# Reading a minibinder interface on cellulose synthase

The surface of cellulose synthase covered by this binder has three neighbouring parts: a loop running into a helix, a turn between two strands, and a stretch where the end of another helix lies near the C-terminal tail. It mixes hydrophobic side chains with polar groups and exposed backbone. The binder is a 63-residue minibinder with three helices.

Target sequence, which may be a single domain of the protein: MKQEDLQTSTTLDYYRQRQTQPGWQDLVGLLIAGISDNAGDEDKRQFLNLVGEQLACRFPQPAAATVGELEDGLNRLWSGFHWGYVRLTPEATALSLRHCATPAGQSEPVWVSGLAAVLEGAYARWLLDQGGQRHVALRWQQDSAGGEMTFRYENSR

Starting binder: MSKKEEFKKELKELAKKFYFSKNKDKISVKDFFFLISFSNGDFEPSEETEELLARLKKEAKRR

Backbone model:
Amino acid sequence: MKQEDLQTSTTLDYYRQRQTQPGWQDLVGLLIAGISDNAGDEDKRQFLNLVGEQLACRFPQPAAATVGELEDGLNRLWSGFHWGYVRLTPEATALSLRHCATPAGQSEPVWVSGLAAVLEGAYARWLLDQGGQRHVALRWQQDSAGGEMTFRYENSR
Amino acid sequence: MSKKEEFKKELKELAKKFYFSKNKDKISVKDFFFLISFSNGDFEPSEETEELLARLKKEAKRR
Repeated sequence: MKQEDLQTSTTLDYYRQRQTQPGWQDLVGLLIAGISDNAGDEDKRQFLNLVGEQLACRFPQPAAATVGELEDGLNRLWSGFHWGYVRLTPEATALSLRHCATPAGQSEPVWVSGLAAVLEGAYARWLLDQGGQRHVALRWQQDSAGGEMTFRYENSR
Repeated sequence: MSKKEEFKKELKELAKKFYFSKNKDKISVKDFFFLISFSNGDFEPSEETEELLARLKKEAKRR
């Protein structure tokens, strides 16, 4: 399984891994696993949400006039990080955020849930900065299909 | 259905018609977040909500 998974990885994925800082993704994965082993799921989520909020504070988005401008600004950041890209889909009373092609593309549940919690915090802070409301929840949709991380920003009170 | 629920339903239907089919480069962040803040909240219609409704109706006619 692990040998075949490595060999079935695309040639592009192989080169992308070689172009990143060696070991940093593995170290982050070990840190997330350590947190998961030592904290309940909600405490882990809340802590990683705070990490994500700090990420957004450190890399603020310029004020956007349109949803498309906001998406472009976020994707300039993600391109520089090599953390994939996001697509924003406005709905009648909600925003769907689909984050694609994250580094390492692993399907390990601990990694996915940890990264999703960081992105929850980051996106929540960016949306707040752009005029969103603190009480409107941004939540990872854990049943998302297709290997992407989908987040929903919806006032559900 | 109360008048508040009827107003909220009308606003959601107009927003759905306008925003769902539109290029996101033409969707105002300000208007969009304003709409989301009212979607499931307890609120009374106000000048701001009536103004938003009028603007959405105008944009829907321009299509």

In the starting complex, binder Lys24, Ile27 and Val29 meet the loop and helix around target Val67. The binder's first helix leans on the turn at target Ala92 and Thr93. Its second helix lays Phe32, Phe33 and Ile36 across the patch, and its Ser37 and Asn40 reach target Asn155 in the tail.

All structures and binding outcomes here are computed predictions, not measurements. Each variant is built on, and compared with, the best design so far, called the reference.

## 1. Lys16Phe

With Lys16Phe, the predicted affinity of the binder for the target stays about where it was. Lys16, in the binder's first helix, packs against target Ala92, whereas the phenylalanine finds no stable contact. Binder Lys12 also loses target Thr93, but binder Ala15 picks up Ala92, and binder Tyr19 reaches both Glu91 and Ala92 on the target. These gains may offset the losses. The starting design remains the reference.

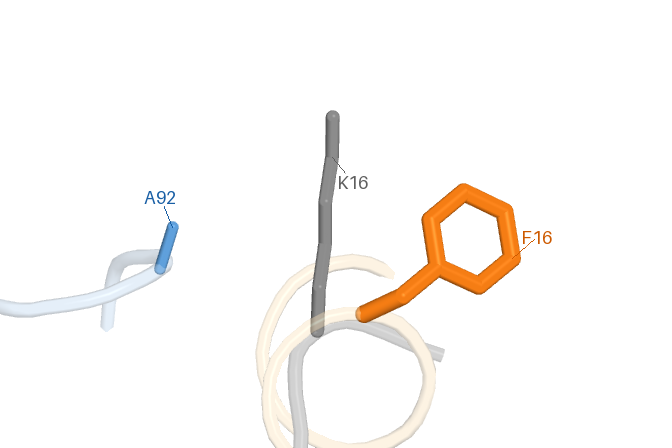
Lys16Phe beside target Ala92, with the old side chain gray, the new one orange and the target blue. These views use one predicted model apiece and draw its polar contacts as dashes; the text counts only contacts that most of the models share.

## 2. Lys24Glu + Asn40Pro

Computationally, the binder carrying Lys24Glu + Asn40Pro binds far less favorably than the reference. In the reference, the loop residue Lys24 forms a salt bridge with target Glu71, hydrogen-bonds to the backbone of target Gly68 and Leu88, and packs against target Val67. Binder Asn40, just past the second helix, hydrogen-bonds to the backbone of target Asn155.

The variant cannot be placed on the target with confidence, so its contacts are unknown. Glutamate reverses a charge, while proline removes a polar side chain and constrains the backbone. Either could do harm, and this variant alone cannot separate them.

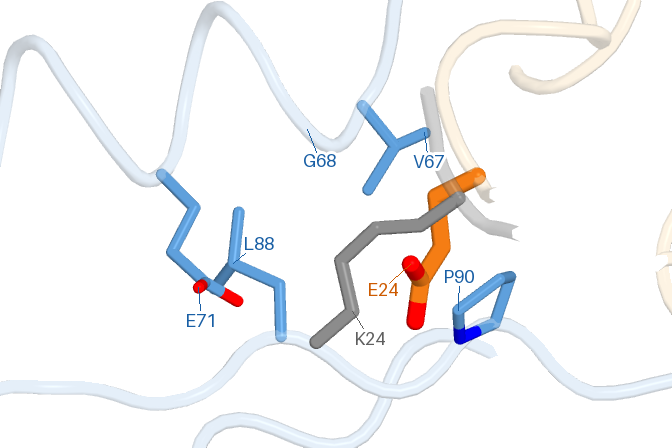
Lys24Glu with target Val67, Gly68, Glu71, Leu88 and Pro90.

## 3. Lys24Glu

Here Lys24Glu alone lowers predicted binding, and again no reliable binding geometry emerges. A glutamate in the lysine's place would face the like charge of target Glu71 and could not donate a side-chain hydrogen bond to the backbone of target Leu88, which plausibly explains the loss. The drop is smaller than for the pair, suggesting that Asn40Pro adds harm of its own, at least in that combination.

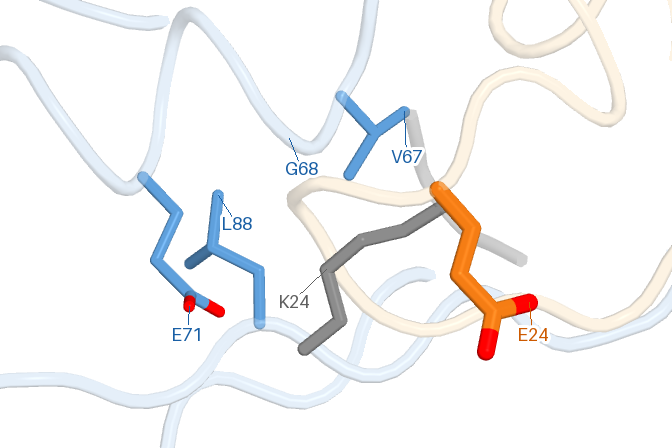
Lys24Glu, laid onto the earlier design's pose, with target Val67, Gly68, Glu71 and Leu88.

## 4. Val29Ala

Predicted affinity after Val29Ala stands about level with that of the reference. Val29, early in the binder's second helix, packs against the target from Ala64 to Val67 and against Gln130. Alanine keeps only the packing on Thr66, along with the backbone-to-backbone hydrogen bond to target Ala65. Nearby, binder Phe32 gains target Val67 and binder Phe33 loses target Gly132. The backbone bond may matter more here than side-chain bulk. The reference is unchanged.

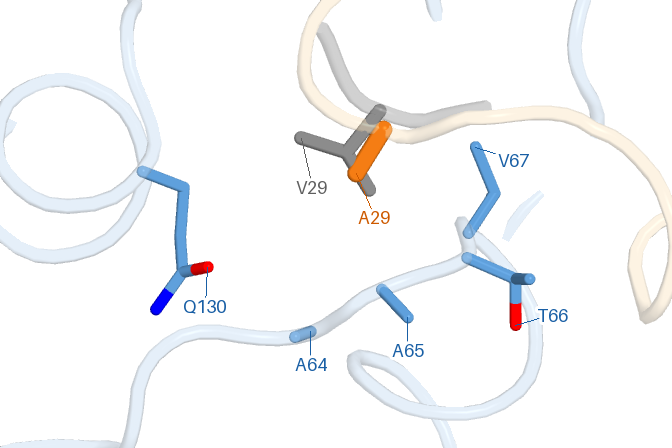
Val29Ala with target Ala64, Ala65, Thr66, Val67 and Gln130.

## 5. Ile36Met

With Ile36Met, modelled affinity is essentially unchanged. Both residues pack from the second helix onto target Thr93, Ala94 and Tyr153, although the variant loses the contact between binder Lys16 and target Ala92. Methionine is hydrophobic and flexible, so it can probably cover the same surface as the branched isoleucine. Ile36 is kept.

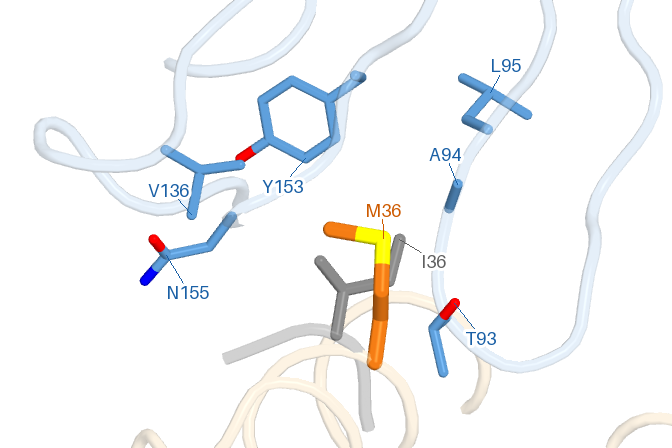
Ile36Met among target Thr93, Ala94, Leu95, Val136, Tyr153 and Asn155.

## 6. Ser37Ala

The binder carrying Ser37Ala is computed to bind more favorably than the reference. Ser37, at the end of the second helix, hydrogen-bonds to target Asn155 through its backbone, so that bond does not need the hydroxyl. Alanine keeps it, adds a backbone hydrogen bond to target His135 and packs against target Gln133. Binder Asn40 also gains a backbone hydrogen bond to Asn155.

A small nonpolar side chain that favors helices may let this end of the helix settle against the target. The variant becomes the reference.

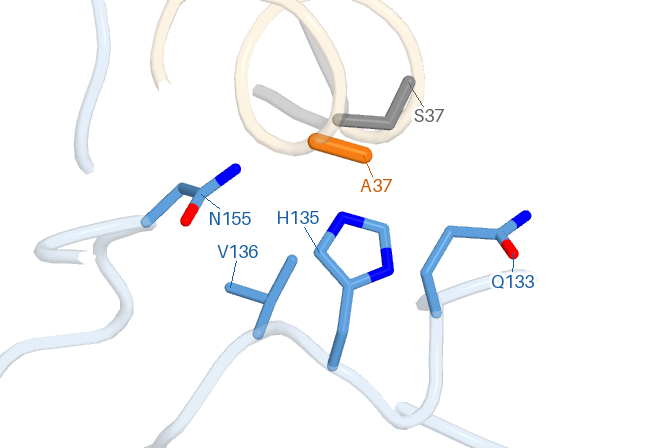
Ser37Ala with target Gln133, His135, Val136 and Asn155.

## 7. Ala15Gly + Leu35Val

Here Ala15Gly + Leu35Val raises predicted binding by a large margin. Ala15, in the first helix, packs on target Ala92 in the reference, and glycine only grazes it. Leu35, in the second helix, has no stable target contact, while valine brushes target Ala92 and Thr93. Binder Phe32 gains target Val67, but binder Val29 loses target Gln130 and binder Phe33 loses target Gly131.

These modest shifts do not explain so large a gain. Two smaller side chains might let the helices fit better around the target's turn, but neither mutation is tested alone. Both are carried into the new reference.

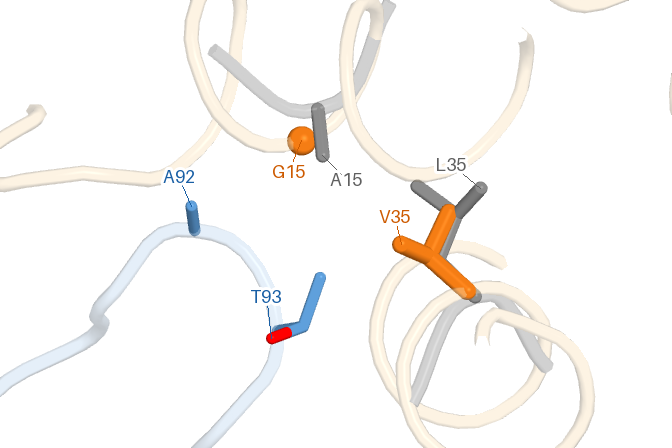
Ala15Gly + Leu35Val beside target Ala92 and Thr93.

## 8. Phe32Trp + Ala37Thr

Predicted affinity after Phe32Trp + Ala37Thr stands far below that of the reference. Before mutation, binder Phe32 rests on the hydrophobic target residues Val67, Pro90 and Leu95, and binder Ala37 sits against target Gln133 with its backbone bonded to His135 and Asn155. Afterwards the binder's position is uncertain. Both replacements are larger, and threonine is also less suited to a helix. Crowding is a reasonable guess, though it cannot be assigned to either site.

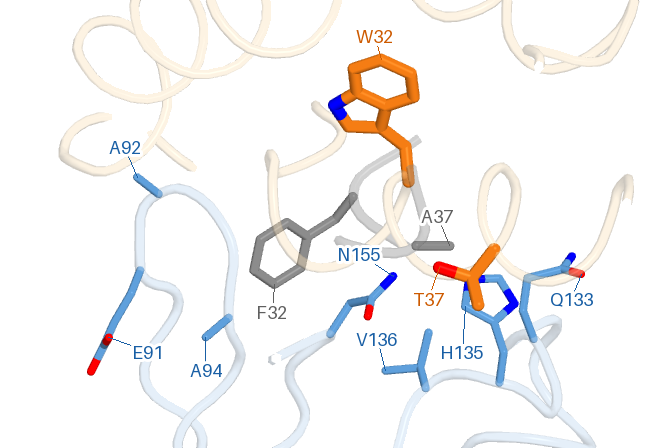
Phe32Trp + Ala37Thr, laid onto the earlier design's pose, with target Glu91, Ala92, Ala94, Gln133, His135, Val136 and Asn155.

## 9. Gly41Asp

With Gly41Asp, the predicted affinity falls. Gly41, in the loop after the second helix, makes only glancing contact with target Asn155 and Arg157. Aspartate forms a hydrogen bond to target His135, but neighbouring binder Asn40 loses its backbone hydrogen bond to Asn155. Glycine allows backbone angles that other residues resist, so replacing it may reshape the loop at a cost the new bond does not repay. Gly41 stays.

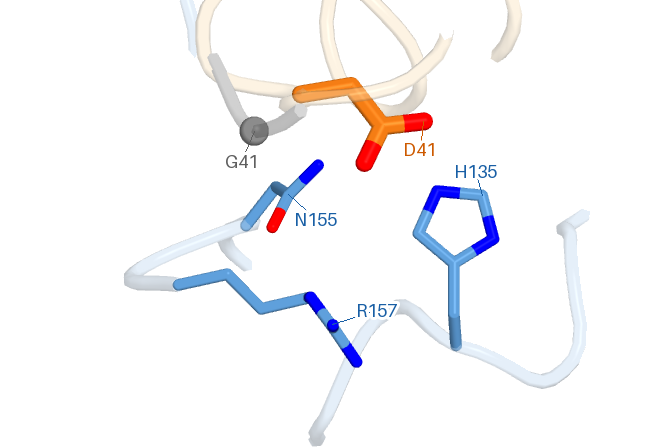
Gly41Asp with target His135, Asn155 and Arg157.

## 10. Phe20Ile

Computationally, the binder carrying Phe20Ile compares favorably with the reference. Phe20, in the loop after the first helix, packs on target Glu91 and Ala92, and isoleucine keeps only Ala92. A compact aliphatic group may suit this turn better than a large ring beside an acidic residue, although the contacts alone do not account for the gain. Ile20 joins the reference.

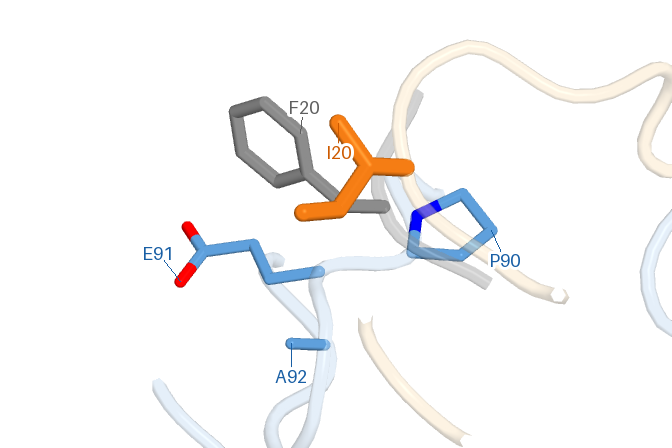
Phe20Ile with target Pro90, Glu91 and Ala92.

## 11. Val29Leu

Here Val29Leu keeps predicted binding roughly steady. The longer leucine reaches target Leu70 and Gln130 and gives up packing on target Ala65, while retaining the backbone hydrogen bond to it. Binder Phe33 regains target Gly131. As with alanine, the packing changes while the backbone bond and the outcome hold, so the site seems tolerant of size. Val29 is kept.

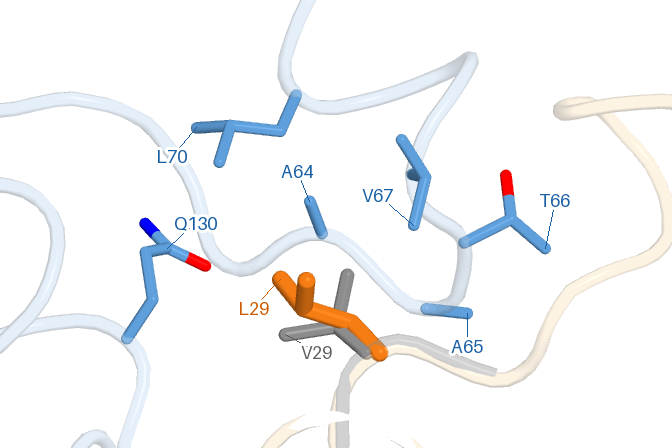
Val29Leu with target Ala64, Ala65, Thr66, Val67, Leu70 and Gln130.

## 12. Lys16Arg + Gly41Asp

Modelled affinity after Lys16Arg + Gly41Asp stands far below that of the reference. Arginine keeps the positive charge of Lys16 but loses most of its packing on target Ala92. Asp41 goes well beyond glycine's light touch, packing on target His135 and hydrogen-bonding to both His135 and Asn155. Yet binder Asn40 again loses its backbone bond to Asn155, and binder Ile36 loses a contact that the reference makes with target Glu154. The earlier result makes Gly41Asp a suspect, but the pair leaves the arginine's share open.

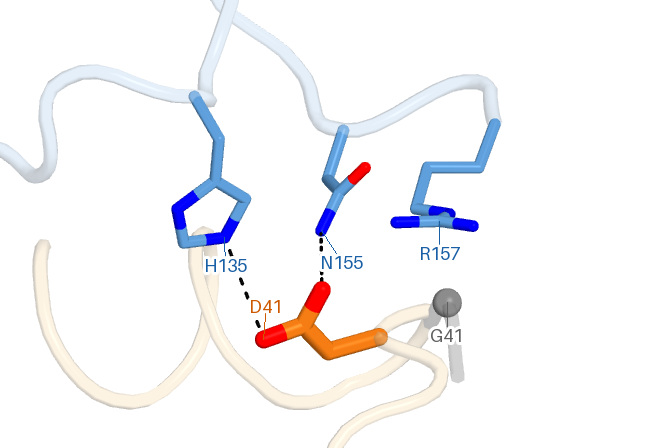
Gly41Asp, from this paired variant, with target His135, Asn155 and Arg157.

## 13. Glu51Ala

With Glu51Ala, predicted affinity stays much as it was. Position 51 lies in the binder's third helix, where neither residue makes a stable target contact. Binder Phe38 gains packing on target His135, with no evident benefit. A neutral result is unsurprising for a site away from the interface, and the mutation is not kept.

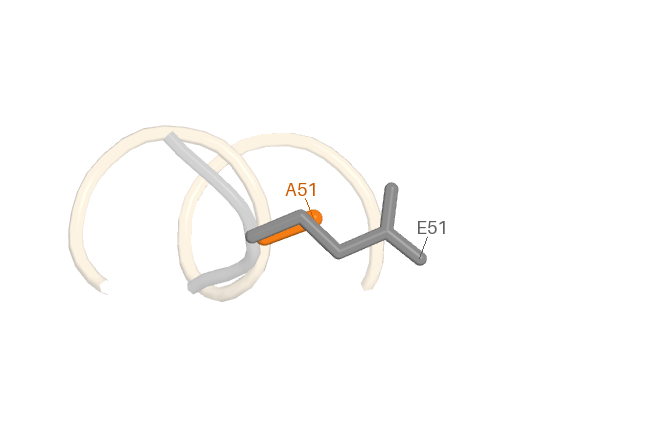
Glu51Ala, with no target residue close enough to be drawn.

## 14. Gly41Asp

The binder carrying Gly41Asp alone, now on the reference that includes Ile20, is computed to bind far less favorably. This time the aspartate only skims target His135 and Asn155. Binder Ile36 loses target Glu154, and binder Asn40 loses its backbone bond to Asn155, as in variant 12. That large drop therefore does not require Lys16Arg.

Across the Asp41 variants, the aspartate's own contacts vary, but the Asn40 backbone bond always disappears. This points to a disturbed loop as the likely cause.

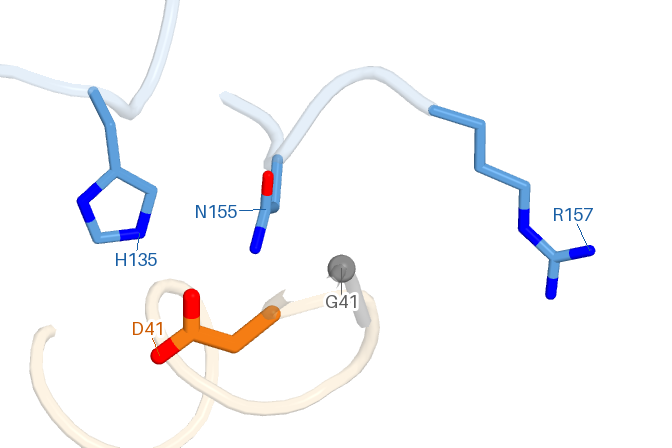
Gly41Asp with target His135, Asn155 and Arg157.

## 15. Lys16Ile

Here Lys16Ile lowers predicted binding. Isoleucine packs on target Ala92 just as lysine does, so the contacts offer no explanation. Loss of charge is not an obvious answer either, since phenylalanine is tolerated in the starting design. Isoleucine's branching close to the backbone may sit poorly in this helix, now next to Gly15, but that is conjecture. Lys16 stays.

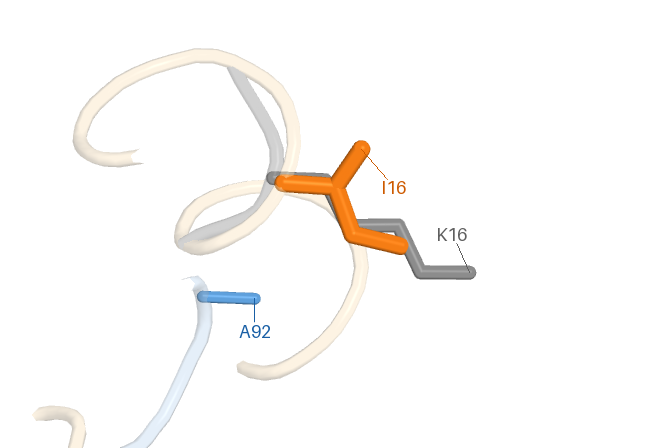
Lys16Ile beside target Ala92.

## 16. Val29Ile

Predicted affinity after Val29Ile stands about level with that of the reference. Isoleucine keeps valine's packing from target Ala64 to Val67 and the backbone hydrogen bond to Ala65, and it also reaches target Leu70. As with leucine, the extra hydrophobic contact brings no clear gain, and the reference is unchanged.

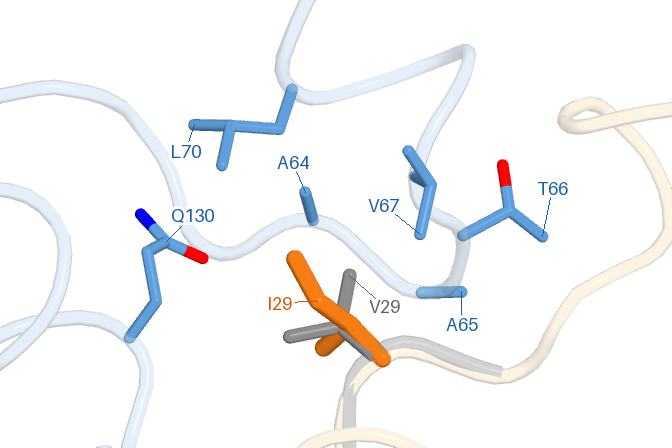
Val29Ile with target Ala64, Ala65, Thr66, Val67, Leu70 and Gln130.

## The best design and what the target wants

The best design is variant 10, which carries Ala15Gly + Phe20Ile + Leu35Val + Ser37Ala. It is predicted to bind far better than the starting design, with a confidently modelled interface.

Final binder: MSKKEEFKKELKELGKKFYISKNKDKISVKDFFFVIAFSNGDFEPSEETEELLARLKKEAKRR

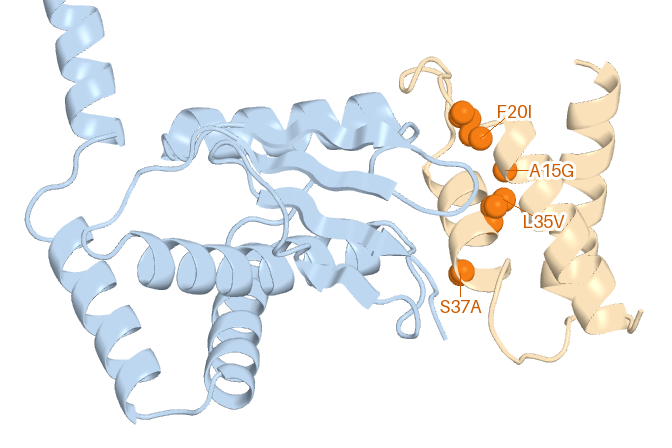
The final complex, with the target pale blue, the binder pale orange and the side chains that differ from the start as orange spheres.

The predictions favor a hydrophobic centre held between polar anchors. In the centre, binder Phe32 covers target Val67, Pro90 and Leu95, binder Phe33 covers target Leu127 and Tyr153, and binder Ile36 lies on target Thr93, Ala94 and Tyr153. Methionine can serve at 36, while the need for the two phenylalanines is inferred mainly from their contacts.

On one side, the predictions favor lysine at binder position 24, facing target Glu71. Binder Ile27 and Val29 add backbone hydrogen bonds to target Val67 and Ala65, and position 29 accepts alanine, valine, leucine or isoleucine. On the other side, they favor a small alanine at 37, followed by Asn40 and Gly41, in a segment that hydrogen-bonds to target His135 and Asn155. Around the target's Ala92 turn, they favor keeping Lys16 and using smaller side chains nearby: isoleucine at 20, and glycine at 15 together with valine at 35.

The changes they disfavor are glutamate at 24, aspartate at 41, isoleucine at 16 and the combination of tryptophan at 32 with threonine at 37. Proline at 40 is also suspect. On this surface, preserving the backbone hydrogen bonds and keeping side chains compact at the edges appears more useful than adding contacts.